The target was adenylate cyclase from Patulibacter.

Target sequence: MATVADRHCFLFADLVGFTTLTANDGDDRAAEVAVGFFATVRELLPAHHAEEVKTLGDGVMLRCSDPVLATRLGLAIVDRHEDDSAPPVRVGIHSGPAVRRGDDWYGMTVNVAARLCSAAGGGEVLVSAATAEACGGDLAGLRFGDRRLHWLKNVDDPVPAHPVQAVERRPASIWCDGRSRRATPWRSGTGRGRARIQGATT

Starting minibinder sequence: SLKEEKREYKEELLAMLESGALEAYVREEGVVFEDESLEDFINSLAEDDEEDEEESEEDLKQKLRRANYLIRSVLEAAAQ

Modelled complex:
């Protein structure tokens, strides 16, 4: 039988500087931040067809079968957690074969995803080249940055990866019009108010 | 033979470092090391040829694979 390819996208996300937050602001504040982080992640899972595999201290391990949705989930987590009073989130994503045992997943694919997360900066989503290639070409709303070669701890071969940036979205009401990304210059906000739109196009 | 490979890769990487080819490659490709510097890695190969008994054969093979990957990548970049 031709089974579905055994390919999985693993996403790791954690809070940069959580130990420092705990030391500086106390256990109650750190607990509030972690609980809020986990709640935010869990709210995002259904729309991205993702599942929580487990939590790891202040971090989470997620699995998704669609590399596009995994990448969008990573960006959504970072975007939702943009709060001046909380540590930034970093995300690492890698795709490939893996083995399930009980409620957990094992293999080099999982290890690489975890190491990419550790290599990511605060507020950064690092996506392996394998994941980016599996996404294919045209991806509205996101942009892959320059490919860099990461020599990761306890990983034999260097891993090529991209930082991923969200392209700023416009309000849904403009989206109802749907056709031109130049957006009709309507009276709402006088059409020219947003720097990115006026700077990049007409 | 692993000792011989270690010596050969060490010599080649050191030559590439001295010529600037290795640093140019690292800069051009945006190579990122998580927990060690490029120099620390090369120094781990540039030590005495006498094999450390604490280092397992598997650890040595991993180092040699990384060294070979780097050498081949630099050579391919130089060839265009």
């Amino acid at each position: 039988m031709a089974t579905v390819a055994d390919r999985h996208c693993f996403l790791f996300a954690d809070l940069v500087g959580f130990t420092t937050l705990t030391a500086n602001d106390g256990d109650d504040r750190a607990a509030e931040v972690a609980v809020g982080f986990f709640a935010t992640v869990r709210e995002l899972l259904p729309a991205h067809h993702a599942e929580e595999v487990k939590t790891l201290g202040d971090g989470v391990m997620l699995r998704c079968s669609d590399p596009v949705l995994a990448t969008r989930l990573g960006l959504a987590i970072v975007d939702r957690h943009e709060d001046d009073s909380a540590p930034p989130v970093r995300v690492g994503i890698h795709s490939g074969p893996a083995v399930r045992r009980g409620d957990d997943w094992y293999g080099m694919t999982v290890n690489v995803a975890a190491r990419l997360c550790s290599a990511a900066g605060g507020g950064e989503v690092l996506v392996s080249a394998a994941t980016a290639e599996a996404c294919g070409g045209d991806l509205a709303g996101l942009r892959f940055g320059d490919r860099r070669l990461h020599w990761l701890k306890n990983v034999d071969d260097p891993v090529p990866a991209h930082p991923v940036q969200a392209v700023e979205r416009r309000p849904a009401s403009i989206w109802c019009d749907g056709r031109s990304r130049r957006a009709t210059p309507w009276r709402s906000g006088t059409g020219r108010g947003r720097a990115r739109i006026q700077g990049a196009t007409t | 033979s692993l000792k011989e490979e270690k010596r050969e890769y060490k010599e080649e990487l050191l030559a590439m470092l001295e010529s600037g080819a290795l640093e140019a490659y690292v800069r051009e490709e945006g190579v990122v090391f998580e927990d060690e510097s490029l120099e620390d890695f090369i120094n781990s190969l540039a030590e005495d040829d006498e094999e450390d008994e604490e280092e397992s054969e598997e650890d040595l093979k991993q180092k040699l694979r990384r060294a070979n990957y780097l050498i081949r990548s630099v050579l391919e970049a130089a060839a265009q």

Every structure and every effect of a sequence change described here came from computational prediction, and none was measured.

## Mutant 1: G30R

We begin with G30R, in a binder loop. The starting design had no reliable placement on the target, so the glycine had no contacts to speak of.

The result was a predicted gain, and this mutant became the baseline, the design on which the next replacements were made. R30 lay against the target's D146 and R148, formed a salt bridge with D146, and shared a backbone hydrogen bond with target L149. Either the charge or the loss of glycine's flexibility may have helped the loop settle.

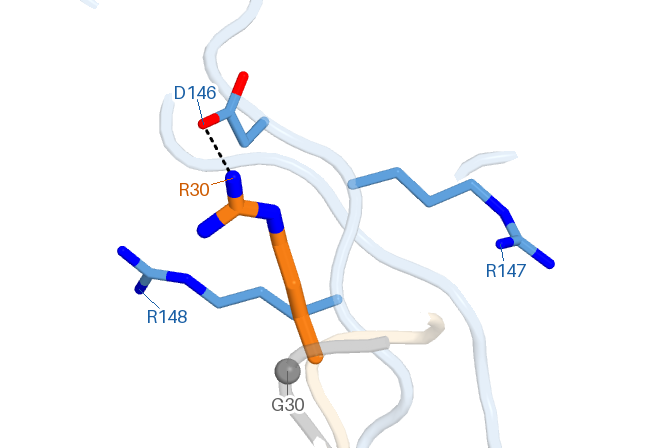
G30R is shown near target D146, R147 and R148, with the old side chain gray, the new one orange and target residues blue. Each close-up shows one of several predicted models, with close polar atoms joined by dashes; only those that persist from model to model count as bonds in the text.

## Mutant 2: V32N

V32N changed the binder's first strand. The valine had rested against target R148 and H150, while its backbone hydrogen-bonded to those of L149 and W151, as in a shared beta sheet.

This brought a predicted loss, so the valine stayed. The binder could no longer be placed with confidence. Valine favors strands, whereas polar asparagine is more at home in turns, so the replacement probably undermined the pairing.

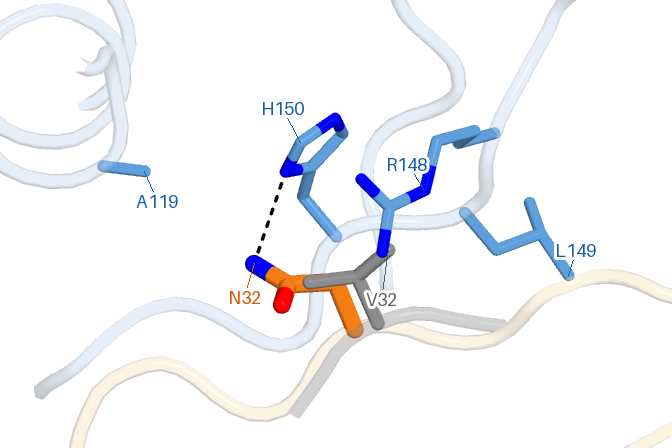
V32N is shown with target A119, R148, L149 and H150.

## Mutant 3: R66W, Y69R

R66W and Y69R both sat in the binder's fourth helix. R66 had touched target W151 and hydrogen-bonded to the backbone of L152 and V155. Y69 had leaned on target W151 and P158.

Together they gave a predicted gain, and both were kept. Each new side chain still met W151, and R69 added a salt bridge to target D157. Binder Y25 now touched and hydrogen-bonded to W151, and binder Q62 reached target N154, although R30 left target R148. Better enclosure of the target's tryptophan and a positive charge near its aspartates were plausible reasons, but neither replacement was tested alone.

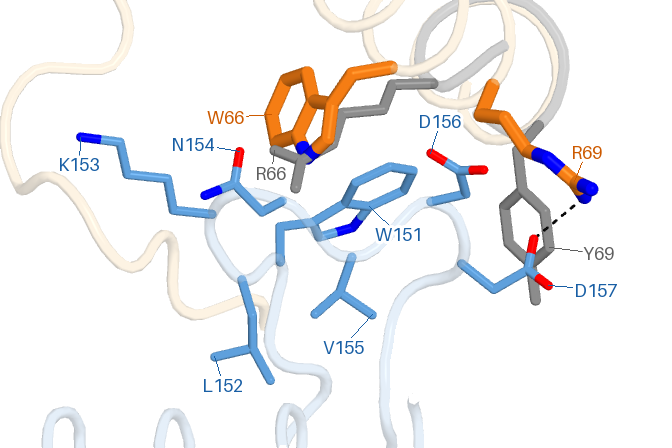
R66W and Y69R appear beside target residues W151 through D157.

## Mutant 4: R30V, F33M, E34D

Next came R30V, F33M and E34D, in and around the binder's strand. R30 had held its salt bridge to target D146, and F33 had touched target W151. E34 had formed a salt bridge with target R115, touched L152, and hydrogen-bonded to the backbone of W151 and K153.

The predicted loss was large, and the baseline stood. No dependable arrangement of the complex remained. Valine could not form a salt bridge and the shorter aspartate may have fallen short of R115, so both ends of the strand perhaps came loose.

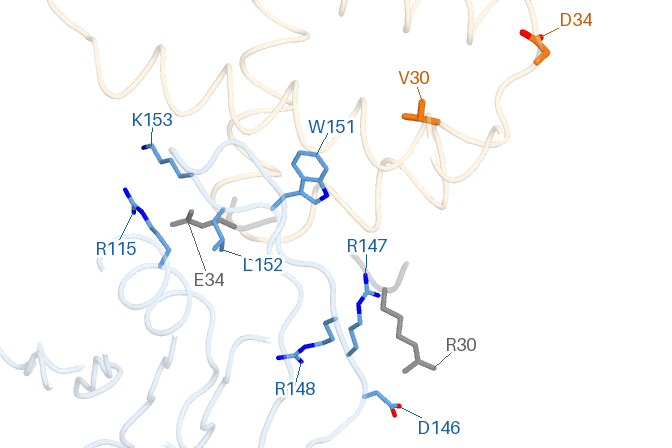
E34D and R30V are laid onto the earlier design's pose, with target R115, D146 through R148 and W151 through K153.

## Mutant 5: V32M, E34F, W66K

This mutant combined V32M, E34F and W66K. In the baseline, V32 paired with the target's strand, E34 held target R115, and W66 lay against target W151.

A large predicted loss followed, and all three were dropped. The binder sat differently, with none of the new residues in steady contact with the target. Giving up a strand-favoring residue, a negative charge and an aromatic contact at once was probably more than the original arrangement could bear.

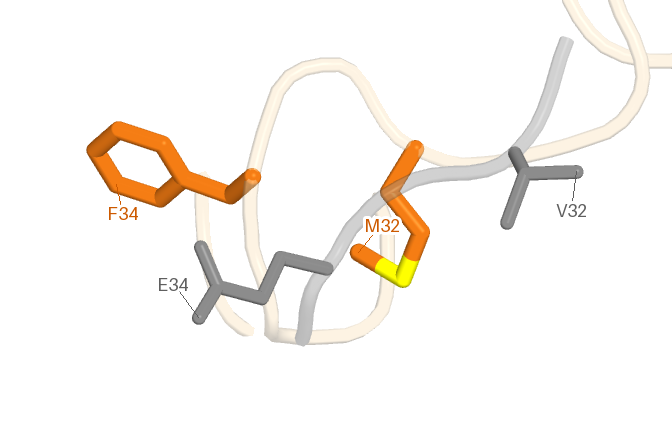
E34F and V32M are shown with the old binder laid onto the new pose and no target residue close enough to draw.

## Mutant 6: R30G, V31I, W66F, S73G

Here R30G and V31I changed the binder's loop and strand, while W66F and S73G changed its fourth helix. R30 had paired with target D146, V31 had touched target L149 and W151, and both W66 and S73 had met W151.

The set produced a predicted loss and was not retained. G30 kept its backbone bond but lacked the salt bridge, I31 and F66 preserved the old contacts, and G73 and binder Y25 lost touch with W151. Binder Q62 gained contacts with target L152, K153 and V155. A looser loop or a smaller ring at position 66 might have been responsible.

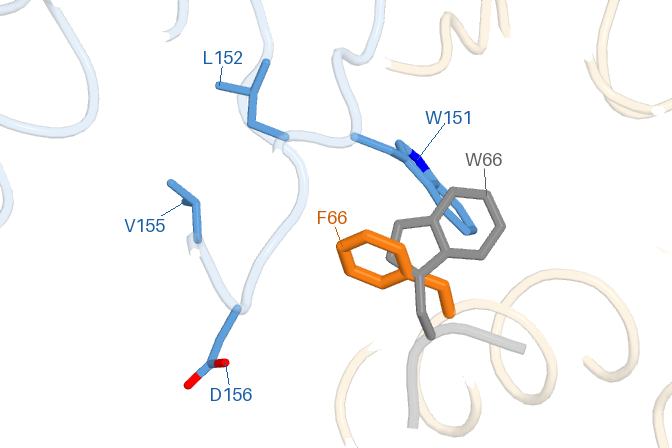
W66F is shown with target W151, L152, V155 and D156, the old binder laid onto the new pose.

## Mutant 7: R30A, V31I, D35N, I42V

What about R30A and V31I, together with D35N and I42V? Again R30 had been paired with target D146, and V31 had touched L149 and W151. Neither D35, in a binder loop, nor I42, in the third helix, had a steady target partner.

This combination became the baseline with a predicted gain. A30 touched target R148 and kept the backbone bond to L149, I31 held valine's contacts, and N35 hydrogen-bonded to the backbone of target S118. Binder E34 reached target A119 and binder Q62 bonded to the backbone of L152 and V155, while binder Y25 and S73 left W151. So the D146 salt bridge was dispensable here, perhaps because the loop after the strand was better secured.

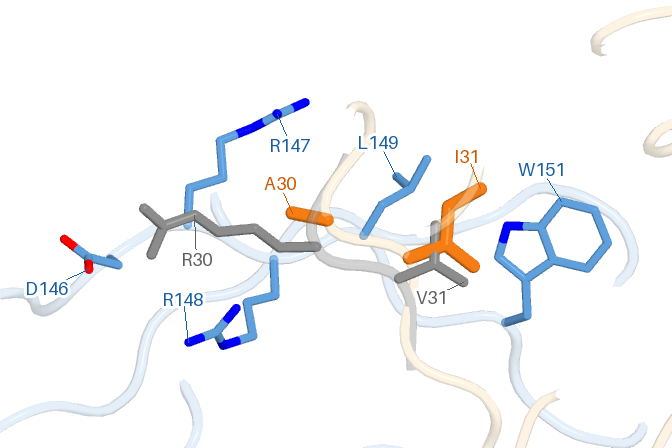
R30A and V31I appear with target D146 through L149 and W151.

## Mutant 8: E11A, A15E, F33L

E11A and A15E changed positions in the binder's first helix that had no regular target contact. With them came F33L, at a strand position that had rested on target W151.

There was another predicted gain, and all three were carried forward. L33 only grazed W151, binder Q62 lost its bonds to the backbone of target L152 and V155, and binder R69 lost its salt bridge to D157. The contacts did not explain the improvement.

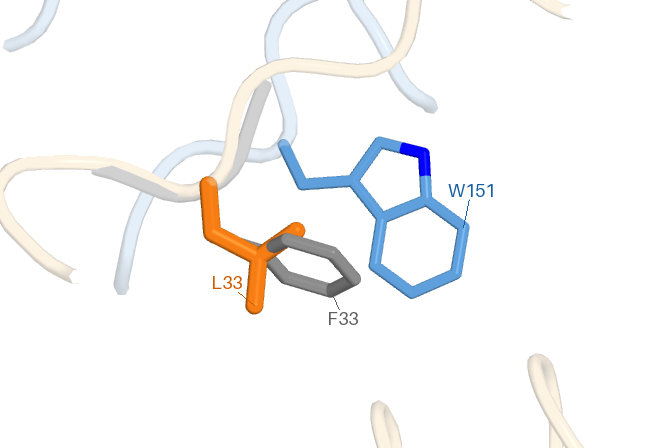
F33L is shown beside target W151.

## Mutant 9: I31V, E51D, W66T, R69Y

Now consider I31V, E51D, W66T and R69Y. I31 had touched target L149 and W151, while the loop residue E51 had no lasting contact. W66 had covered target W151, L152 and K153, and R69 had met W151 and P158 and bonded to the backbone of D156.

The mutant was set aside after a large predicted loss. Its position on the target became uncertain. Threonine offers far less surface than tryptophan and tyrosine lacks arginine's charge, so the fourth helix may have lost its hold.

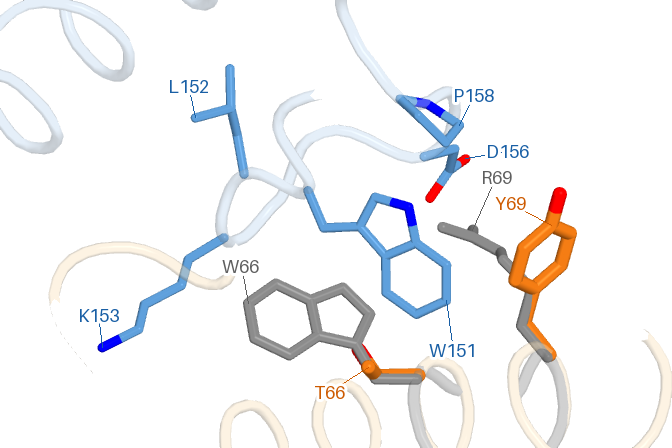
R69Y and W66T are laid onto the earlier design's pose, with target W151, L152, K153, D156 and P158.

## Mutant 10: K6L, A30R

A30R returned arginine to the binder's loop, accompanied by K6L in the first helix. A30 had touched target R148 and bonded to the backbone of L149, while K6 had no steady target contact.

This time the prediction was a large loss, leaving the baseline unchanged. R30 recovered the D146 salt bridge, and L6 stayed out of the interface. However, binder E34 lost its backbone bond to target W151 and its contact with L152, and binder N35 let go of S118. Arginine had improved on glycine earlier, but in this setting it may have secured one end of the strand at the other's expense. An effect of K6L could not be excluded.

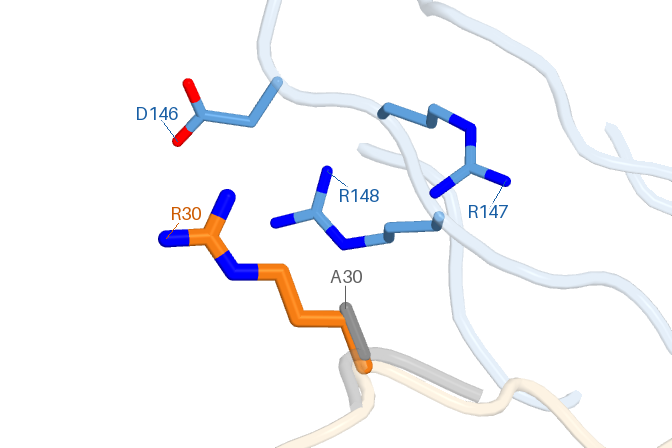
A30R is shown with target D146, R147 and R148, the old binder laid onto the new pose.

## Mutant 11: L2I, E12I, S73G

L2I and E12I lay in the binder's first helix, and S73G in its fourth. None of the old residues consistently touched the target in this baseline.

A predicted gain carried all three forward. The new residues made no steady target contacts either, so the interface offered no explanation. An effect on the binder's own fold was one possibility.

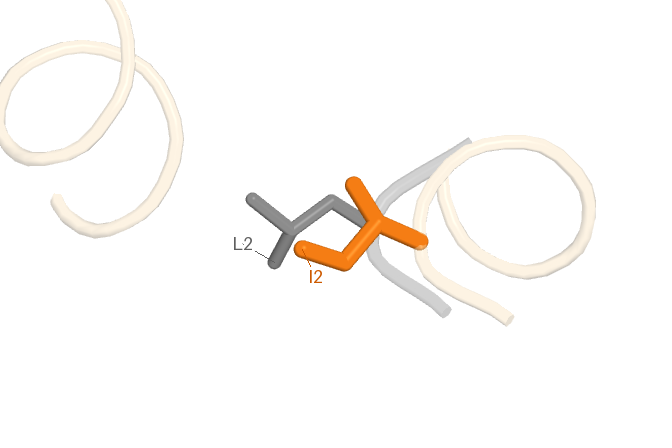
L2I is shown with no target residue near enough to draw.

## Mutant 12: I31V, V32Y, E34F

I31V, V32Y and E34F took us back to the binder's strand and the loop after it. I31 had touched target W151, and V32 had met R148 and H150. E34 had held target R115 while nestling against A119, L152 and K153.

These replacements caused a large predicted loss and were discarded. No convincing placement emerged. Phenylalanine could not supply the salt bridge, and the bulky new rings may also have crowded the paired strands.

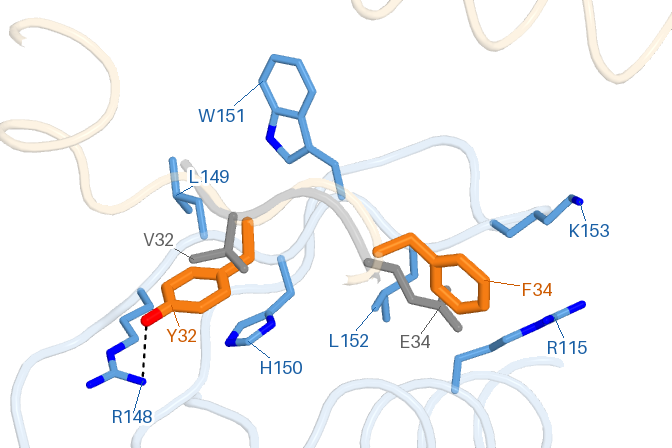
E34F and V32Y appear with target R115 and R148 through K153.

## Mutant 13: E34I, R69S

E34I and R69S changed a charged residue in the binder's loop and another in its fourth helix. E34 had paired with target R115, and R69 had reached target W151, P158 and the backbone of D156.

Neither was kept, as the predicted loss was large. The binder again lacked a well-defined position. Isoleucine has no charge and serine little reach, so two anchoring points probably weakened together.

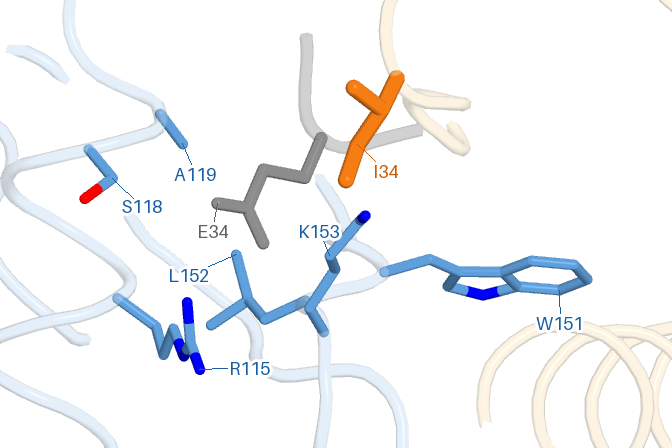
E34I is shown among target R115, S118, A119 and W151 through K153.

## Mutant 14: I31V, E34D, R65K

I31V, E34D and R65K each preserved the side chain's chemical class. I31 had touched target W151, E34 had formed its salt bridge with R115, and R65, in the fourth helix, had formed another with target D156.

The outcome was a large predicted loss, and the baseline held. V31 still met W151, and K65 still paired with D156. D34 kept its hydrogen bonds to the target's backbone but lost the R115 salt bridge and the packing against A119 and K153. Binder W66 also slipped off K153. This suggested that position 34 needed length as well as charge, although E34D was not tested alone.

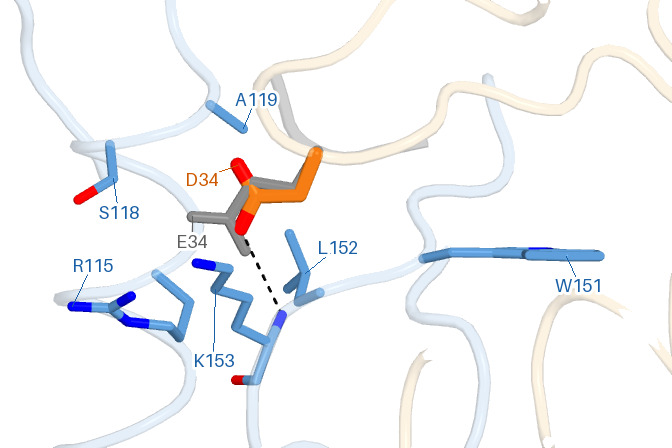
E34D is shown among target R115, S118, A119 and W151 through K153.

## Mutant 15: M16Q, L33F, R69Y

L33F and R69Y restored starting residues, alongside M16Q in the binder's first helix. M16 had no steady target partner, L33 had touched target W151, and R69 had engaged W151, P158 and D156.

A large predicted loss ruled this set out. F33 and Y69 both met W151 and Q16 stayed clear of the target, but Y69 missed P158 and the D156 backbone, and binder W66 left target K153. New contacts from binder I31 and Q62 did not compensate. Arginine's reach toward the target's loop may have mattered, though the other replacements could have contributed.

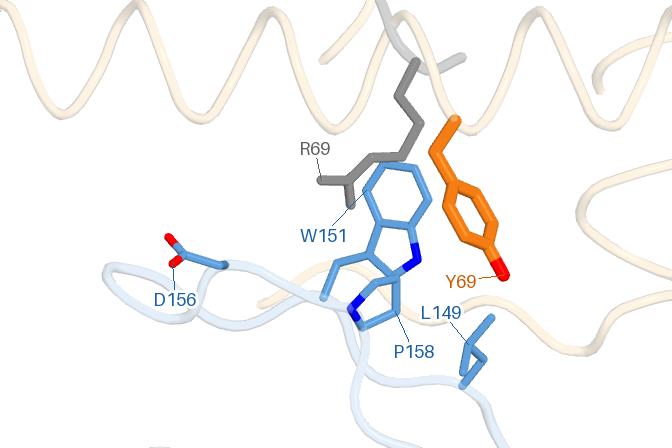
R69Y appears with target L149, W151, D156 and P158.

## Mutant 16: L33F, E34M, N35I, D59E

L33F, E34M and N35I changed consecutive binder residues, and D59E changed the fourth helix. L33 had touched target W151, E34 had held R115, and N35 had bonded to the backbone of S118. D59 had no regular target contact.

The baseline remained, since this too was a large predicted loss. The complex could not be modelled reliably. The hydrophobic side chains at 34 and 35 could supply neither the salt bridge nor the hydrogen bond, which likely left the loop unanchored.

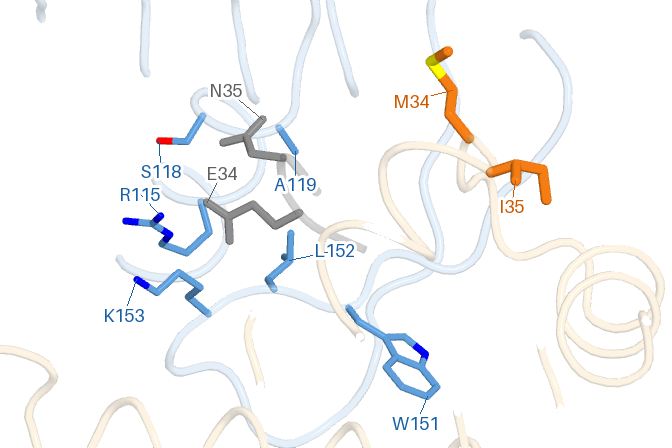
E34M and N35I are laid onto the earlier design's pose, with target R115, S118, A119 and W151 through K153.

## Mutant 17: E29I, A30H, E34Y, L70F

This mutant carried E29I, A30H, E34Y and L70F. E29, in the binder's second helix, had just brushed target L149. A30 had touched target R148, E34 had paired with R115, and L70, in the fourth helix, had rested on W151.

The replacements led to a large predicted loss, and none was adopted. There was no trustworthy placement from which to read new contacts. Removing the glutamate was a likely contributor, and extra bulk at 30 or 70 may have added to the cost.

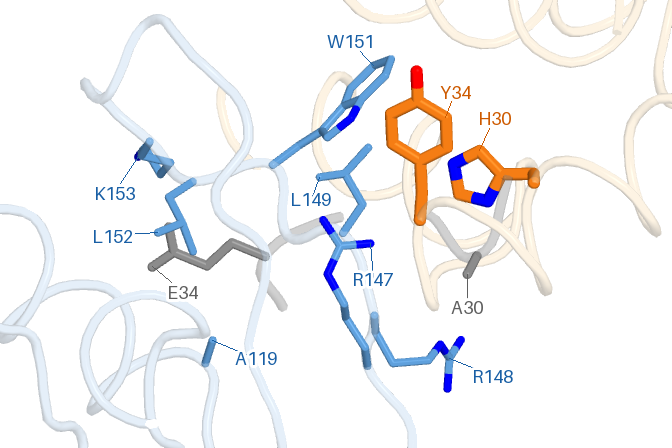
E34Y and A30H are laid onto the earlier design's pose, with target A119, R147 through L149 and W151 through K153.

## What the predictions favored

The best design overall was mutant 11, which built on mutants 1, 3, 7 and 8. It showed a large predicted gain over the start and had a confidently modelled interface.

Final sequence: SIKEEKREYKAILLEMLESGALEAYVREEAIVLENESLEDFVNSLAEDDEEDEEESEEDLKQKLRWANRLIRGVLEAAAQ

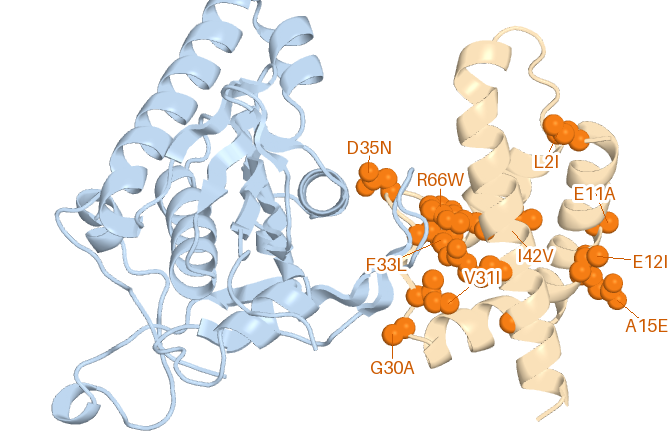
The whole final complex is shown with the target pale blue, the binder pale orange and side chains that differ from the start as orange spheres.

So what did this target want? First, the predictions favored a binder strand paired with the backbone of target L149 and W151, through binder positions 30, 32 and 34. Strand-forming valine suited 32, and a small alanine sufficed at 30.

Second, they favored surrounding target W151 with hydrophobic side chains, supplied by binder I31, L33, W66 and L70. Long, positive side chains lay alongside, with binder R65 pairing with target D156 and binder R69 reaching that residue's backbone while touching W151 and P158.

Third, they favored polar anchors: glutamate at binder position 34, long enough to reach target R115, and asparagine at 35 for the backbone of target S118. Binder Q62 added a hydrogen bond to the backbone of target N154.

The predictions argued against asparagine at 32, against restoring the salt bridge to target D146 at the cost of the contacts at 34 and 35, and against giving up W66, R69 or, above all, E34. Every mutant that replaced that glutamate, even with aspartate, suffered a large predicted loss, although each carried other replacements too.